# A nanobody against RecX

The target was the regulatory protein RecX from Abyssibacter.

Target sequence: MTAEPATADVVRDKAVALLAAREHSARELRQKLRKRYQDHDLIDEVIQQLVEAGYQSDARFTEARVRASLARGHGPMKIRALLREAGIDSHLVDAAIEEAAPDWRDLAREALLSKFGPSPASDQRETARRARFLASRGYPSSVIGDLLLG

Starting nanobody, numbered sequentially along the chain: QVQLVESGGGLVQAGGSLRLSCAASGATSSLLAMTWFRQAPGKEREFVAAVFLEGGITTYLPSVKGRFTISRDNAKNTVYLQMSSLKPEDTAVYYCGGRPKRGGVSPDGFAYWGQGTQVTVSS

All structures and binding changes described here came from computational modelling, not from measurement.

## CDR2 and the target's V16

The first variant was I57L/T59A. In the binder's CDR2, I57 had rested against target Y55, while T59 had touched target V16 and A17 and hydrogen-bonded to the backbone of D13. This variant was predicted to outperform the starting design and became the running best. L57 reached both V16 and Y55, A59 lay against D13 and V16, and binder A33 met target A20. A closer nonpolar fit probably outweighed the lost hydrogen bond, though neither mutation was tested alone.

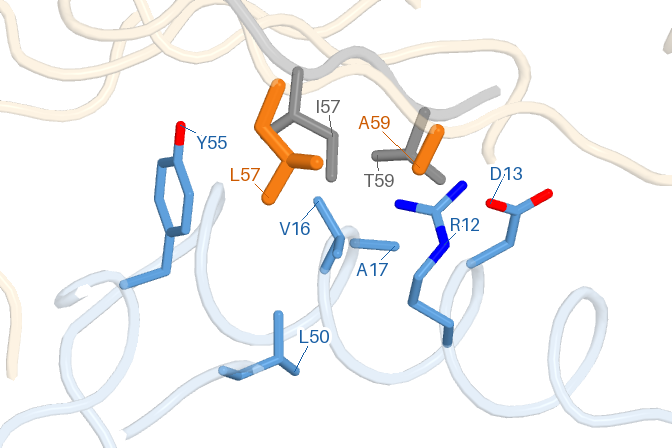
I57L/T59A near target D13, V16, A17 and Y55, with old side chains gray, new ones orange and target residues blue. In every panel, a dashed line is a polar contact in that particular model; the description keeps to bonds found in a majority of the models.

## CDR3 and its neighbours at target L19 to E23

R99Y replaced a CDR3 arginine that had lain along target A20 to E23, hydrogen-bonding to the L19 backbone and forming a salt bridge with E23. It rendered the binder far less potent in the model. Y99 touched R22, E23 and Y55 and hydrogen-bonded to E23, but that apparently did not repay the loss of the salt bridge and the hold on L19, A20 and A21.

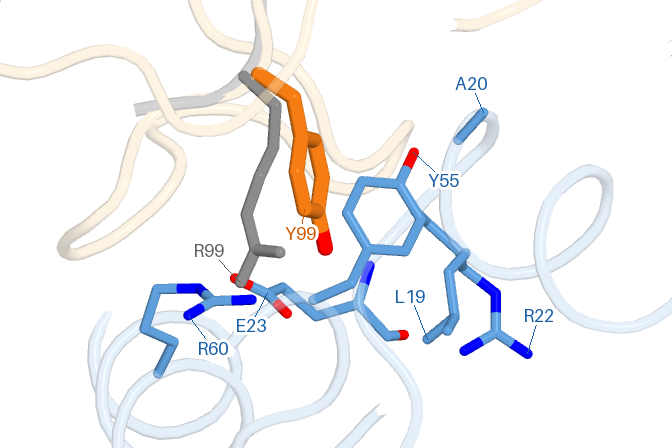
R99Y near target L19, A20, R22 and E23, with the old binder laid onto the new pose.

The R99P variant removed the same arginine and its contacts. It was the weaker predicted binder. P99 kept only A20 and R22, and new contacts elsewhere, including a salt bridge from binder D108 to target R72, did not compensate. Proline's inability to donate a hydrogen bond may have mattered.

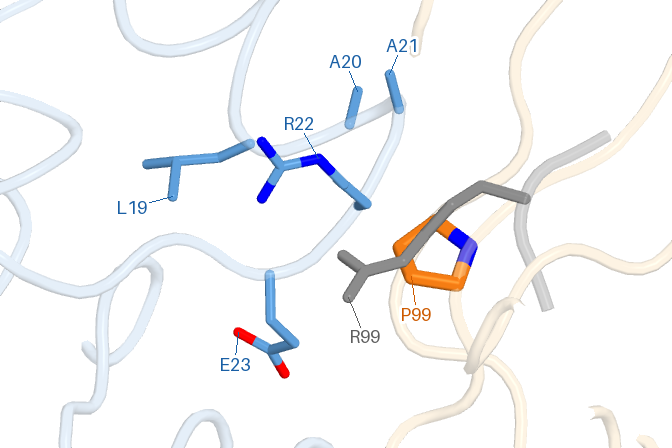
R99P beside target L19 to E23.

In L57Y/P107S/F110W, the outgoing leucine had touched target V16 and Y55, the proline had grazed R22, and the phenylalanine had leaned on A21. The modelled complex was less stable than that of the running best. Y57 added hydrogen bonds to R12 and Y55, W110 bonded to the backbone of A20 and A21, and S107 had no lasting contact. However, binder A33, F52 and R99 lost their contacts with A20, L19 and A21, respectively, suggesting that the larger rings disturbed the fit.

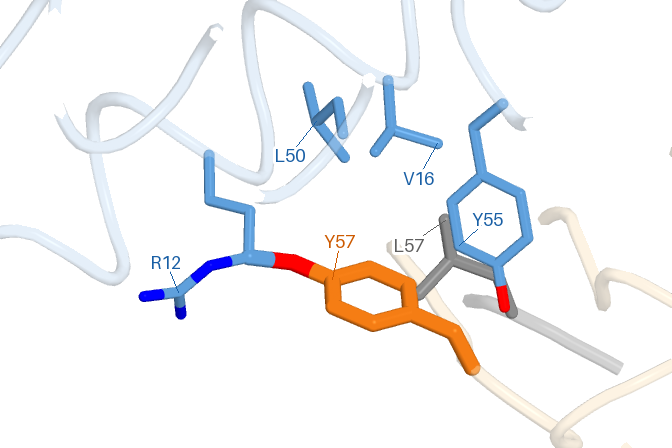
L57Y among target R12, V16, L50 and Y55.

R99I exchanged the arginine spanning target L19 to E23 for a branched hydrocarbon. Predicted recognition deteriorated sharply. The binder shifted, I99 touched only target Y55, and binder F52 left L19 and A20. Like tyrosine and proline, isoleucine made no hydrogen bond to the backbone around L19 and A20, a plausible shared weakness.

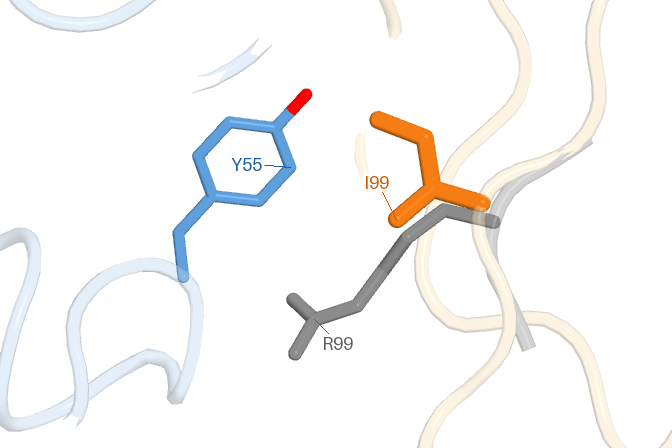
R99I near target Y55, with the old binder laid onto the new pose.

## The edge at target E63 and R67

Next came L32I/R102Y. Binder L32, in CDR1, had no regular contact, while R102 had formed a salt bridge with target E63 but sat near the positive R67. The pair outperformed the running best in the prediction and was carried forward. I32 remained uninvolved, and Y102 lay against R67. Relief of charge repulsion was a likely reason, although an indirect contribution from I32 could not be excluded.

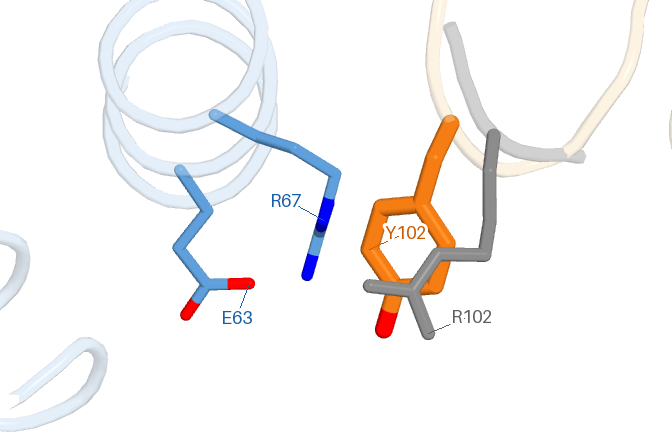
R102Y beside target E63 and R67.

## The CDR2 turn and nearby positions

G55F/T58M altered two marginal binder residues: G55 had brushed target Y55, and T58 had brushed D13 and V16. The mutations rendered the binder far less potent by prediction. No reliable binding arrangement emerged, so contacts could not explain the loss. The turn may have needed glycine's backbone freedom.

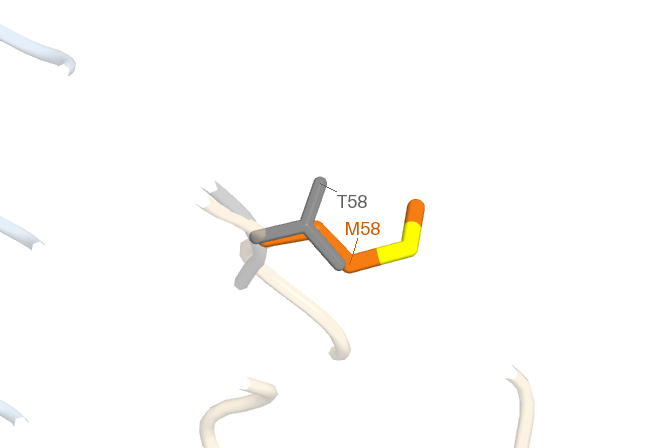
T58M, with no target residue close enough to be drawn.

The G56V variant changed the next glycine, which had also only grazed target Y55. It was computed to be the weaker binder. V56 made the same faint contact, which left the result unexplained, though a side chain branching so near the backbone could have strained the turn.

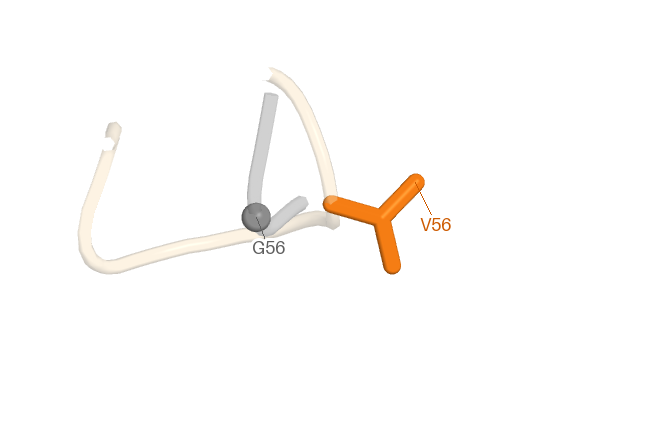
G56V, with no target residue near enough to show.

A59N/G104A combined a mutation at the alanine touching target D13 and V16 with one at a CDR3 glycine lacking steady contacts. The complex was expected to be much less stable. The model could not place this binder with confidence. Asparagine may have been too large or polar beside V16, but the two mutations were not separated.

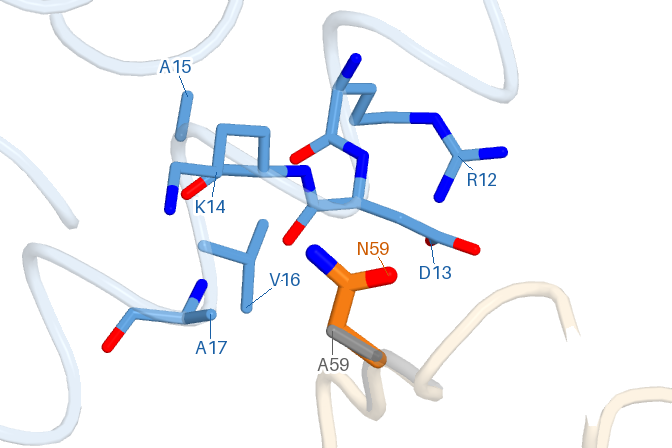
A59N near target D13, V16 and A17, with the variant laid onto the earlier design's pose.

G56Y/V105D replaced the glycine skimming target Y55 and a CDR3 valine with no consistent partner. Predicted recognition continued essentially unaltered, and the running best was retained. Y56 found no lasting contact, D105 only brushed target A68, and binder Y60 gained a backbone hydrogen bond to D13. Glycine therefore did not seem essential at position 56.

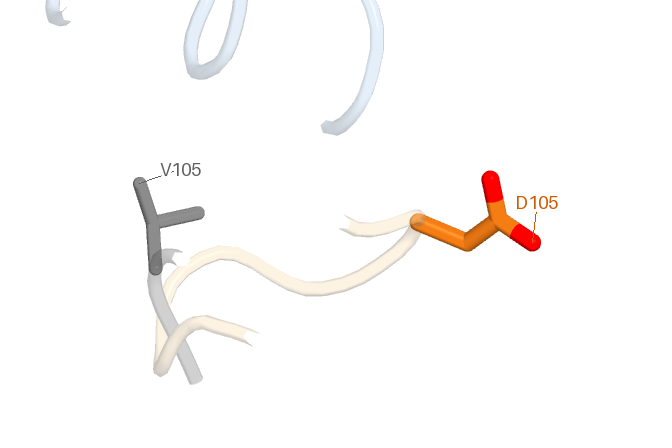
V105D, with the old binder laid onto the new pose and no target residue close enough to draw.

L57Y/G104Y put tyrosines in place of the leucine on target V16 and Y55 and the uninvolved CDR3 glycine. This variant fell far below the running best in predicted binding. The binder shifted, and Y57 touched R12, L50 and Y55 but not V16, while Y104 engaged nothing steadily. Both variants containing Y57 lost the contacts of binder A33 with A20 and R99 with A21, hinting that the ring was too bulky.

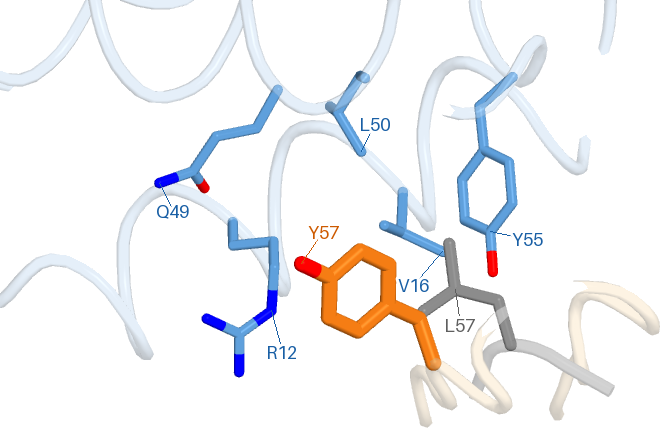
L57Y near target R12, V16, L50 and Y55.

F52W/G55R enlarged the phenylalanine covering target V16, L19, A20 and Y55, along with the glycine grazing Y55. It rendered the binder far less potent in the calculation. W52 kept the same partners, and R55 touched Y55 and hydrogen-bonded to the A53 backbone, but the binder moved and its R99 lost its close fit against E23. Added bulk at either position could have forced the shift.

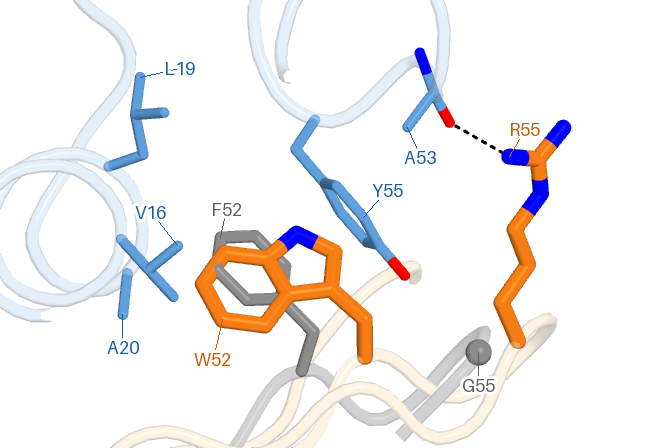
F52W/G55R near target V16, L19, A20, A53 and Y55.

## CDR3 along the target surface

The A111G variant trimmed a CDR3 residue that had no steady target contact. It was the stronger predicted binder and became the running best. G111 made no contact either, but binder Y102 now hydrogen-bonded to target E63 and lay against E63 and A64. The effect seemed indirect, with a more flexible loop perhaps seating the tyrosine better.

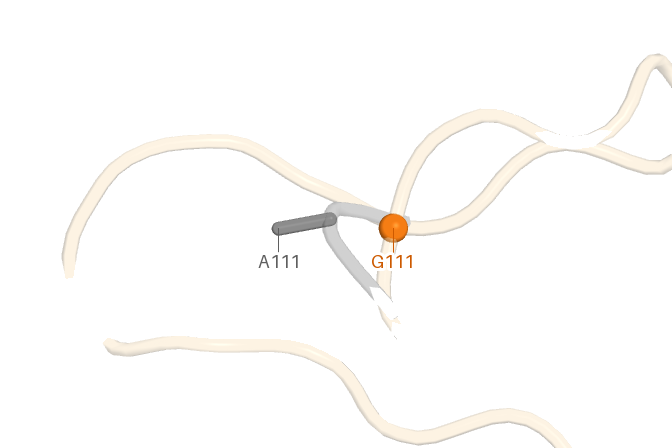
A111G, with no target residue within drawing distance.

G104T added a side chain where the binder's glycine now brushed target A21 and R22. The modelled complex was about as stable as before, and the mutation was not kept. T104 settled against R22, a contact that apparently brought little on its own.

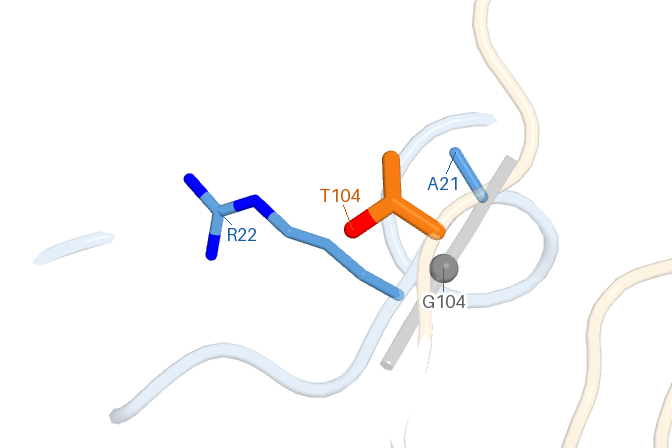
G104T beside target A21 and R22.

R99T/G104T/F110T replaced the arginine spanning target L19 to E23, the glycine near A21 and R22, and a phenylalanine that by then had no steady contact. Predicted recognition improved, and all three mutations were carried forward. T99 touched A20 and A21 and hydrogen-bonded to the A20 backbone, T104 met R22, T110 stayed uninvolved, and binder A59 reached A17.

The E23 salt bridge was thus dispensable in this setting. Unlike tyrosine, proline and isoleucine, threonine kept both A21 and a backbone hydrogen bond in the L19–A20 stretch, which may explain its acceptance. Since G104T alone had been neutral, the gain probably required R99T, F110T or the combination.

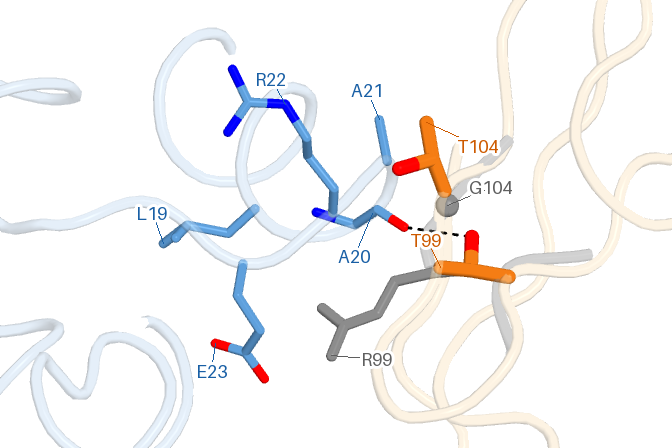
R99T and G104T along target L19 to E23.

## Binder positions facing target A20 and A21

A50R/G55P changed two small CDR2 residues, which had lightly touched target A20 and Y55, respectively. The variant was predicted to underperform the running best by a wide margin, and no dependable complex was obtained. Arginine may have crowded A20, or proline may have distorted the turn.

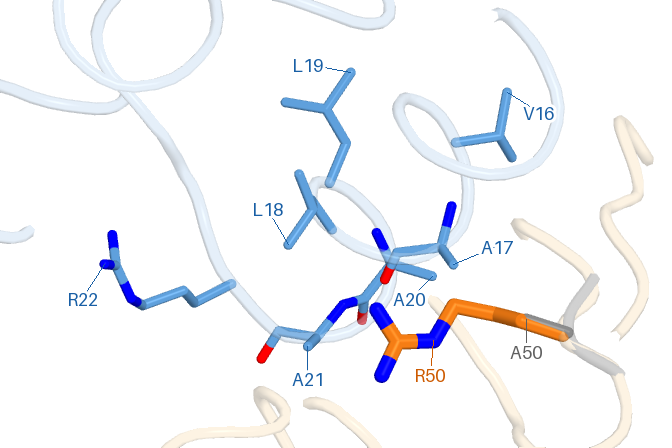
A50R near target V16 to R22, with the variant laid onto the earlier design's pose.

V105I lengthened a CDR3 valine that now rested on target A21 and shared a backbone-to-backbone hydrogen bond with it. It rendered the binder neither more nor less potent in the model and was not adopted. I105 preserved both interactions, as expected of a similar side chain and a bond made by the main chain.

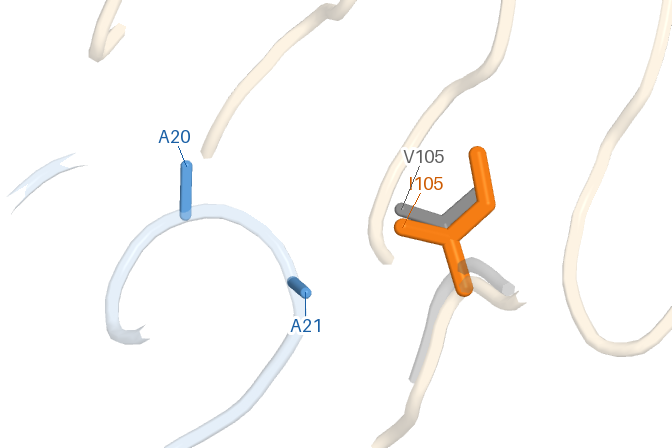
V105I beside target A20 and A21.

## What RecX favored

The best design carried L32I/I57L/T59A/R99T/R102Y/G104T/F110T/A111G. Its predicted binding was far better than that of the start, and its interface was modelled with confidence.

Final sequence: QVQLVESGGGLVQAGGSLRLSCAASGATSSLIAMTWFRQAPGKEREFVAAVFLEGGLTAYLPSVKGRFTISRDNAKNTVYLQMSSLKPEDTAVYYCGGTPKYGTVSPDGTGYWGQGTQVTVSS

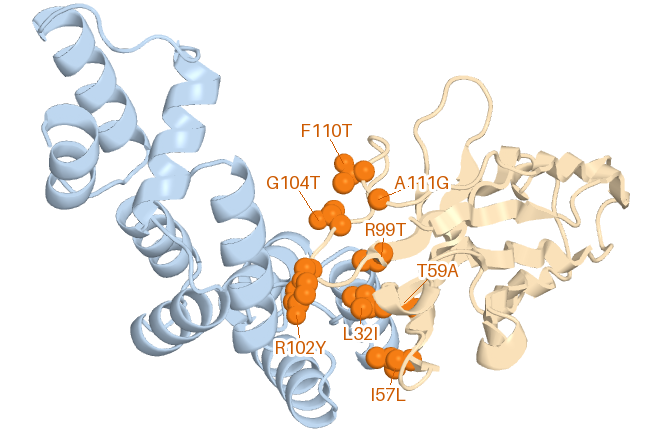
The final complex, with the target pale blue, the binder pale orange and side chains that differ from the start as orange spheres.

The predictions favored a close nonpolar cover over target V16, A17, L19, A20 and Y55, supplied by binder F52, L57, F47 and the small A33 and A59, with K65 pairing with target D13. In CDR3, they favored a threonine or arginine at 99 that hydrogen-bonded to the target backbone at A20 or L19, and valine or isoleucine at 105 against A21. Beside target E63 and R67, the preferred designs had a neutral tyrosine at 102, apparently helped by glycine at 111.

The predictions disfavored tyrosine, proline and isoleucine at binder position 99, and valine at 56. Variants that enlarged A50, F52, L57 or A59, or replaced the binder's G55, also fared worse, although each carried other mutations. Extra contacts were generally not rewarded when they came at the cost of the fit around target A20 and A21.